Side-chain replacements in a nanobody against a Heterostelium pallidum thioredoxin domain-containing protein

The surface covered by the binder lay across a group of β-strands in a thioredoxin domain-containing protein from Heterostelium pallidum. The strands presented aromatic and aliphatic side chains, and were bordered by helices, loops and the C-terminal tail.

Target sequence: MTLPESIPGWFQISNKDDFMFQLTEADDNQVILVYFGQPNCIACDMVKDFMSKLPVRYPNAYMFQVPFGSPVTKDSMWANDVAIYPFVKVFKNFSKVQNCMGYVTGSGTTMIEDLVKRYYELIRITNL

Starting nanobody (VHH) sequence: EVQLVESGGGLVQAGGSLRLSCVASGIIFGKKYSAWYRQPPGNERDWVATILGSGTNYADSVKGRFTVSRDNAKNTLYLQMNSLEPEDTATYYCWDNGHAIWGQGTLVTVSS

Folding the sequences together gives this model.
Amino acid sequence: MTLPESIPGWFQISNKDDFMFQLTEADDNQVILVYFGQPNCIACDMVKDFMSKLPVRYPNAYMFQVPFGSPVTKDSMWANDVAIYPFVKVFKNFSKVQNCMGYVTGSGTTMIEDLVKRYYELIRITNL
Amino acid sequence: EVQLVESGGGLVQAGGSLRLSCVASGIIFGKKYSAWYRQPPGNERDWVATILGSGTNYADSVKGRFTVSRDNAKNTLYLQMNSLEPEDTATYYCWDNGHAIWGQGTLVTVSS
């Protein structure tokens, strides 16, 4: 069964190893957003358009989605608590912090963007 | 400095093919995900395709017709567009997720 809701511009992560790789490979100034949705989810539908604009608004952030029913949700301690949809997690500097920075559940797009803005940084320019 | 330069656009008949290129300078494609977006006349920019490592993802409207790829030796991102439709008419932009920049775009016009 294919996911009926895929967010345009978000890269799909389907297994635990890829999930952990992406959390650890981002630069320490890059925010990682991880979206979890489910089929037949009205609240997921309500946020889809908003979420699809985030890659353009926050180009120094990673935008990942985990398909419903994925081994990621079952097998990762950073995803096995996802039980309400939509669920958006924010990570940053995971190699050092070793924790999720925060999350939002439900259709609160303002809360999602506020969480992103709290941690978001423009690309680091070190030679100015 | 960081620059992304798109090329390969033009006028093409429906059903035709084009290959777009995006050459990067000041950065190296490879570790971050890269993407193509398009902006139809008078509309907002829409996502088309993303590549990260060997993984790819596509908008539903282009799946099966478009292929994104990357040549690390040439530091170039490509978009192969087959079976073009008039609805594919847009200015196409490449984008790299770590450098927060857009190129000037390359115009694709698909006539019926």

All structures were computed, and all outcomes were judged from those modelled complexes rather than measured. Residues were numbered sequentially along each chain, not by an antibody convention. Each candidate was made from the best design so far, called the current lead, and compared with it. The starting nanobody could not be placed on the target with confidence.

1. The replacement A100→Y put a large aromatic ring in the binder's third complementarity-determining region (CDR3), where the alanine had no assignable contacts. The candidate ranked lower than the starting design. Its placement was also uncertain, so no contact could explain the loss.

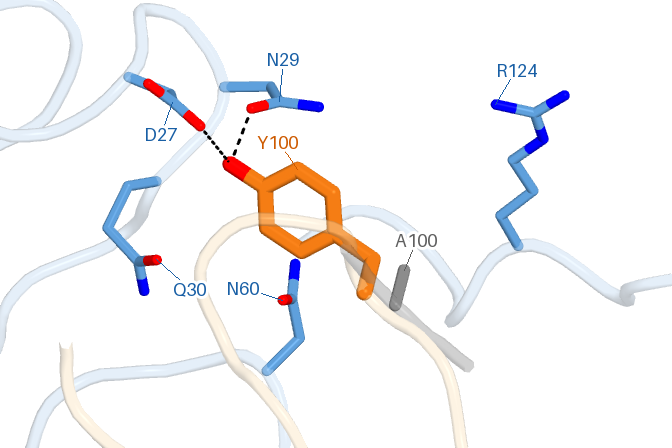
A100→Y with the old binder laid onto the new pose, showing the old side chain in gray, the new one in orange and target residues D27, N29, Q30, N60 and R124 in blue. Throughout, dashed lines are the polar contacts of just the one model drawn; the description keeps to bonds found in a majority of the models.

2. G98→S added a small hydroxyl-bearing side chain to a CDR3 glycine with no established partner on the target. The predicted effect was negative, and the binding mode stayed unresolved. Glycine allows backbone angles that are costly for other residues, and the loop may have needed that freedom.

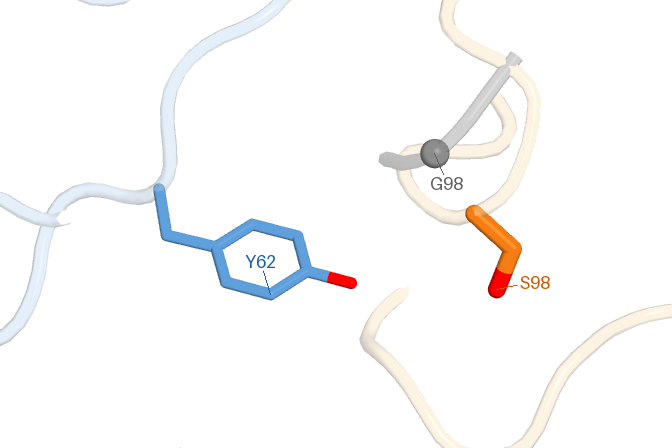
G98→S with the old binder laid onto the new pose, shown with target Y62.

3. In CDR1, K31→Y exchanged a flexible, positively charged side chain, whose contacts were unknown, for an aromatic one. The calculation disfavored it. No reliable complex emerged, which left the cause open.

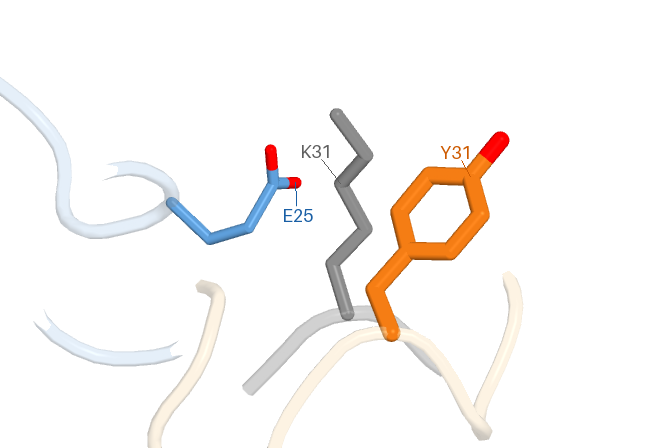
K31→Y, shown with target E25.

4. G55→F introduced a phenyl ring at a CDR2 glycine that likewise had no defined contacts. This candidate came out behind the starting design in the prediction. The added hydrophobic surface did not settle the nanobody on any site, and no structural explanation was available.

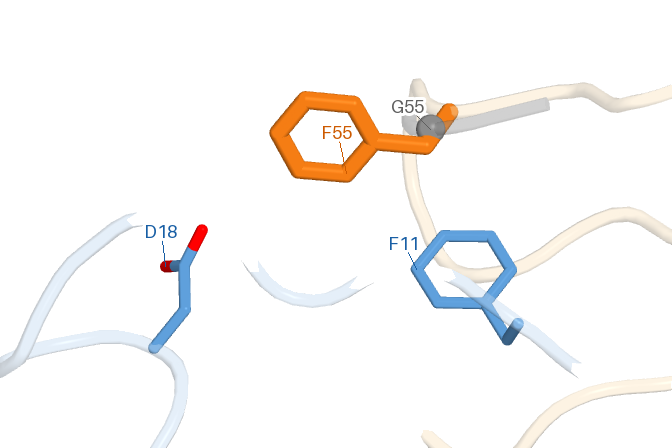
G55→F, shown with target F11 and D18.

5. G98→P replaced the CDR3 glycine, still without a known partner, with the most conformationally restricted residue. Predicted affinity decreased, and the orientation on the target remained uncertain. The losses with both serine and proline were consistent with a need for flexibility or minimal bulk here, at least in the starting design.

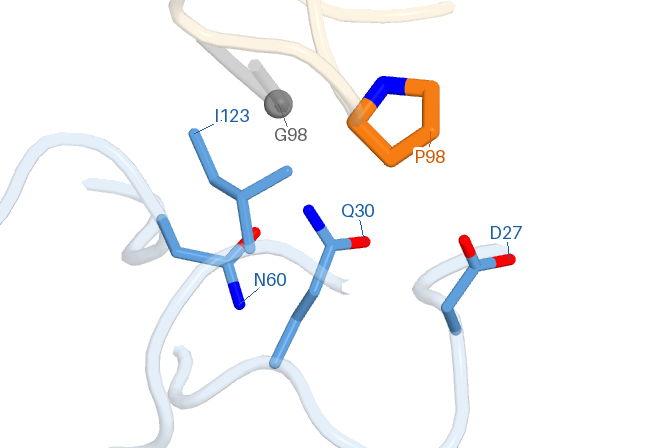
G98→P, shown with target D27, Q30, N60 and I123.

6. Y33→P exchanged a CDR1 tyrosine, for which no contacts could be assigned, for a compact ring that constrains the backbone. The candidate ranked far higher and became the current lead. The nanobody now adopted a defined pose, with its P33 resting against F11, Y62 and F64 on the target's strands. Proline's ring packs well against aromatic faces, and it probably fitted this cluster while also holding CDR1 in a suitable shape. Tyrosine may have been too bulky to allow the same approach.

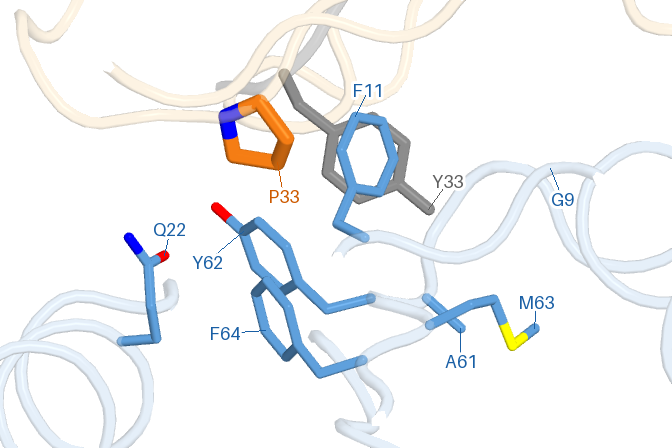
Y33→P, shown with target residues including F11, Q22, Y62 and F64.

7. A100→Y was made again, now in the lead carrying P33, where the CDR3 alanine lay against target N60 and I123. The predicted effect was strongly negative. Tyrosine kept both neighbors and formed a hydrogen bond to target Q30, while binder L52 gained contact with target I13. These additions did not account for the result. One possibility was that accommodating the large ring cost more than the new interactions returned.

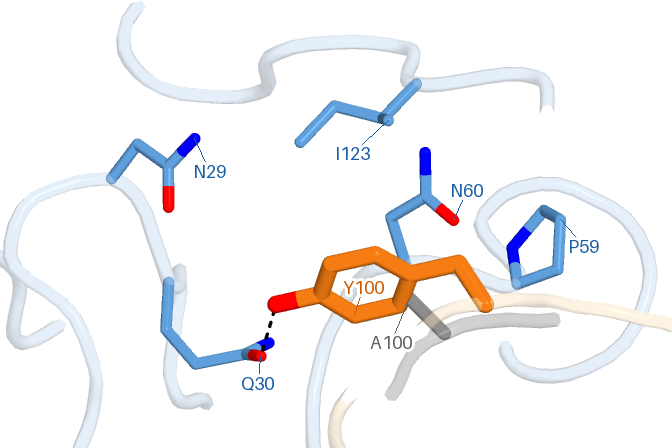
A100→Y, shown with target N29, Q30, P59, N60 and I123.

8. P33→I placed a branched aliphatic side chain at the CDR1 position that met target F11, Y62 and F64. Predicted affinity decreased sharply, and the nanobody no longer had a dependable placement. Hydrophobicity alone therefore seemed insufficient. Since neither isoleucine nor tyrosine supported a defined pose, proline's compact shape or its backbone restraint was the likely requirement.

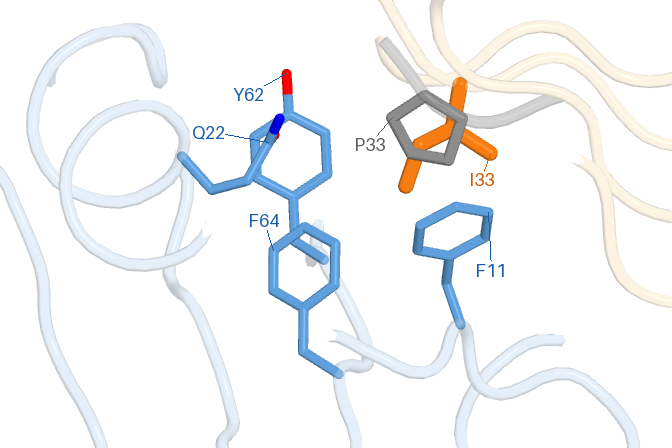
P33→I, shown with target F11, Q22, Y62 and F64.

9. N57→H substituted an imidazole ring for a CDR2 amide that only grazed target Q12. The candidate came out far behind the current lead in the prediction. Histidine made fuller contact with that glutamine, but the nanobody moved on the target. The larger ring may have gained its local contact at the expense of the overall fit.

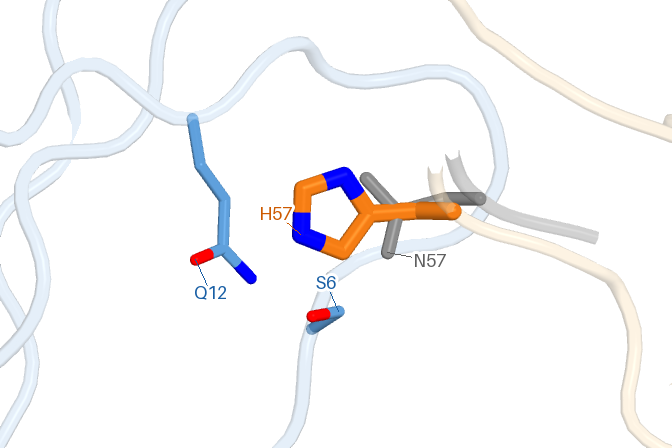
N57→H, shown with target S6 and Q12.

10. I51→M put a longer, unbranched side chain at a CDR2 position in marginal contact with target F11. It ranked lower than the current lead. Methionine remained just as peripheral, although binder N57 gained a hydrogen bond to target S6. The contacts offered no reason for the loss, and isoleucine may have mattered mainly for packing within the nanobody.

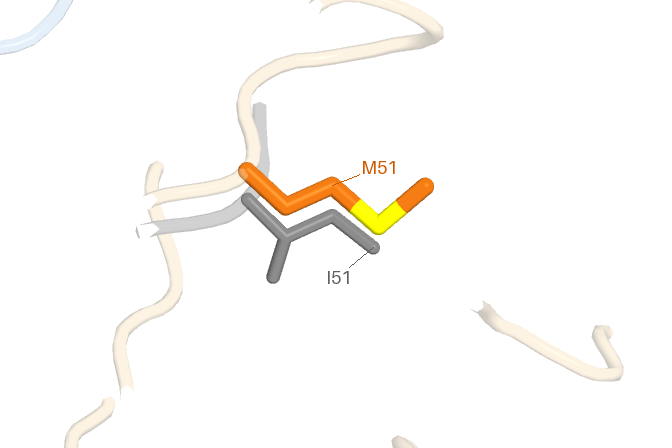
I51→M, with no target residue near enough to be drawn.

11. A100→V modestly enlarged the CDR3 alanine that sat against target N60 and I123. The calculation strongly disfavored the change. The pose shifted, and valine lost both partners and merely brushed target P59. Together with the tyrosine result, this suggested little tolerance for anything larger than a methyl group.

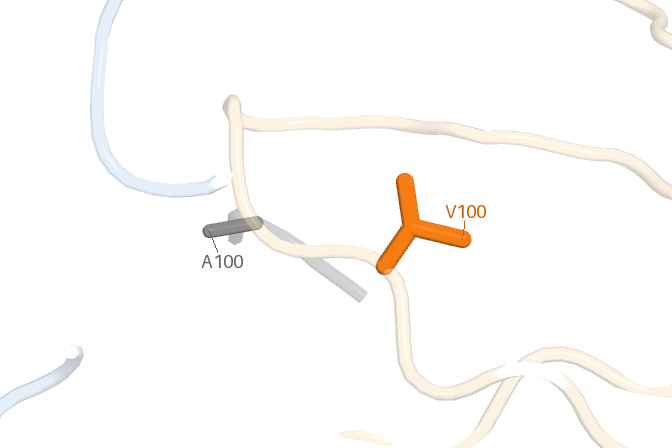
A100→V with the old binder laid onto the new pose and no target residue close enough to be drawn.

12. I101→M altered the next CDR3 residue, which made only glancing contact with target I123. Predicted affinity decreased. Methionine had no persistent contact with the target. Loss of the light contact may have contributed, as may weaker support for the loop from a more flexible side chain.

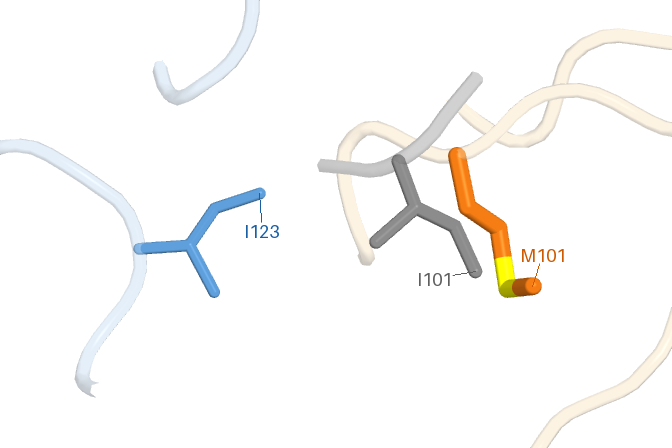
I101→M, shown with target I123.

13. A100→R placed a long, positively charged side chain where the binder's alanine met target N60 and I123. The candidate ranked far lower, and the complex could no longer be modelled with confidence. Aromatic, branched and charged replacements had all lost ground here, which pointed to size as the shared problem.

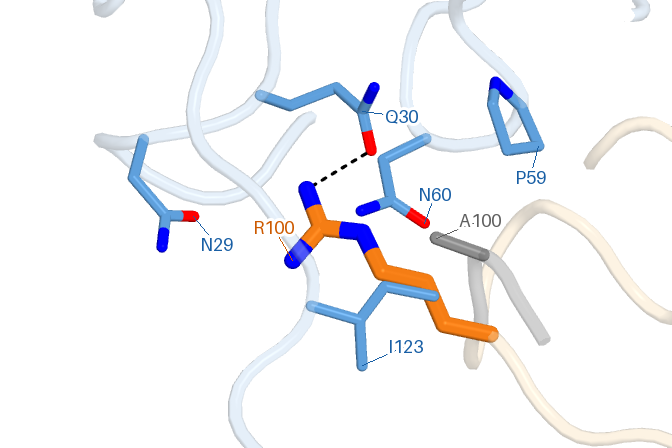
A100→R, shown with target N29, Q30, P59, N60 and I123.

14. K31→F replaced a CDR1 lysine that lay against F21 on a target helix and formed a hydrogen bond through its own backbone to target Q22. The predicted effect was large and negative. Phenylalanine kept both interactions and binder N57 gained a hydrogen bond to target S6, but the nanobody changed position. Tyrosine had also been disfavored here, in the starting design. Lysine's flexibility or charge may therefore have suited this helical edge better than a rigid ring did, even beside an aromatic target residue.

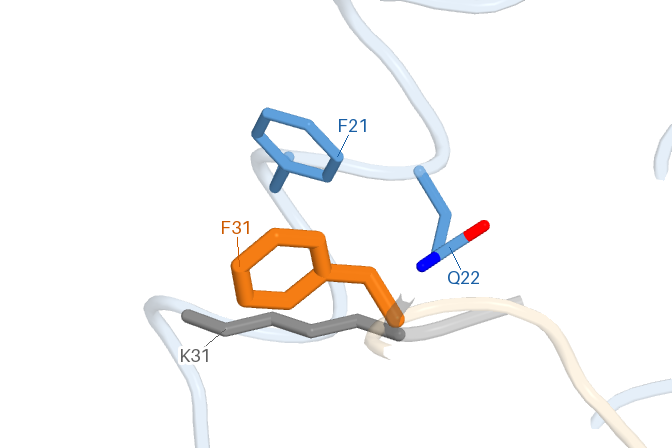
K31→F, shown with target F21 and Q22.

15. N97→P changed a CDR3 asparagine that packed against target Y62. Its backbone formed a hydrogen bond to target Q30, and its side chain another to the backbone of target A61. The candidate came out ahead in the prediction and became the current lead, retaining P33. Proline gave up those hydrogen bonds and contacted target F11 as well as Y62. In the adjusted pose, binder V2 reached target I125, binder L52 met target I13, and binder T50 formed a hydrogen bond to the backbone of target W10. Packing was lost between binder Y37 and target V56, and between binder T50 and target G9. Fuller coverage of the aromatic cluster and a stiffer CDR3 plausibly outweighed the losses, although the local effect could not be separated from the wider rearrangement.

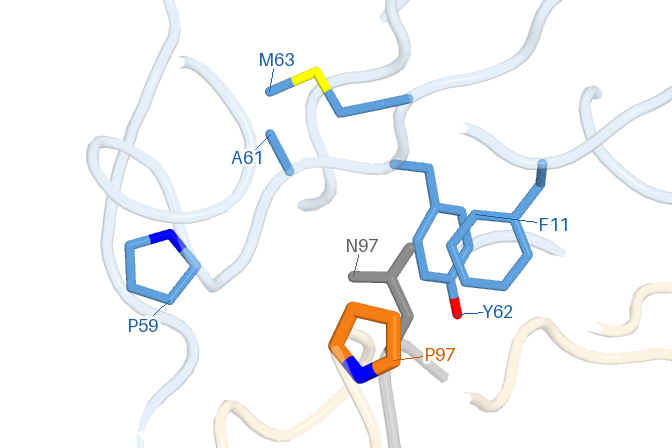
N97→P, shown with target F11, P59, A61, Y62 and M63.

16. I51→L moved the branch point of the CDR2 side chain, which still only skimmed target F11 in the lead carrying both prolines. The calculation disfavored this replacement. Leucine kept the faint contact, but binder V2 and H99 both lost their packing against target I125. Because methionine had also ranked lower, the β-branched shape of isoleucine may have supported the interface indirectly, through the nanobody's own structure.

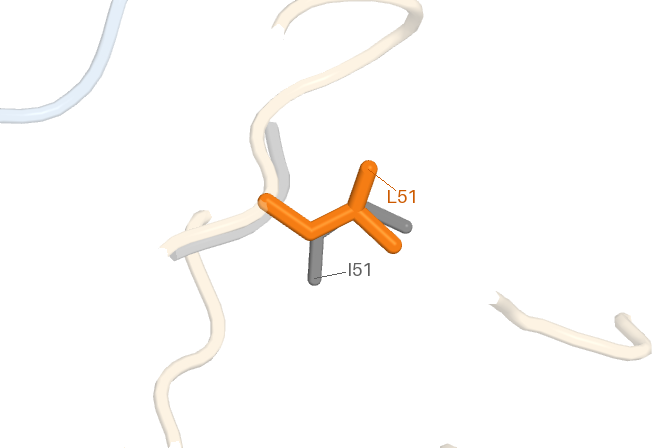
I51→L, with no target residue within drawing distance.

The best design overall was candidate 15, which carried Y33→P/N97→P. It ranked far higher than the starting nanobody, and its interface was predicted with moderate confidence.

Final sequence: EVQLVESGGGLVQAGGSLRLSCVASGIIFGKKPSAWYRQPPGNERDWVATILGSGTNYADSVKGRFTVSRDNAKNTLYLQMNSLEPEDTATYYCWDPGHAIWGQGTLVTVSS

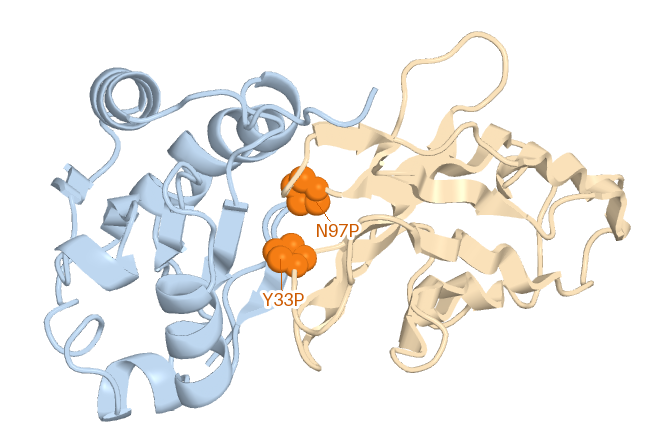
The whole final complex, with the target in pale blue, the binder in pale orange and the side chains of Y33→P/N97→P as orange spheres.

The predictions favored a binder that covered the target's aromatic cluster of F11, Y62 and F64 with compact, rigid, nonpolar residues. Proline at binder position 33 gave the large gain, and proline at 97 added to it. CDR2 extended this patch in the final model: binder L52 lay against target F11, I13, Q22 and F64, while binder T50 and N57 formed hydrogen bonds to the backbone of target W10, with N57 also bonding to target S6. On the helical edge, binder K31 engaged target F21 and Q22, and binder K32 bonded to the backbone of target E25. Among other positions that were never varied, binder W47 covered target P8 and G9, binder W95 met target P59, and binder E1, V2 and H99 contacted the target's tail.

Around this core, the predictions favored keeping the binder's small alanine at 100 beside target N60, a flexible lysine at 31, asparagine at 57 and isoleucine at 51 and 101. They disfavored larger side chains at 100, aromatic rings at 31, histidine at 57, and tyrosine or isoleucine at 33. Replacing binder G55 or G98 was also unfavorable, though this was tested only before a defined pose existed. Extra hydrogen bonds at the rim were a poor guide to predicted affinity, and both improvements came from placing a proline against the target's aromatic cluster.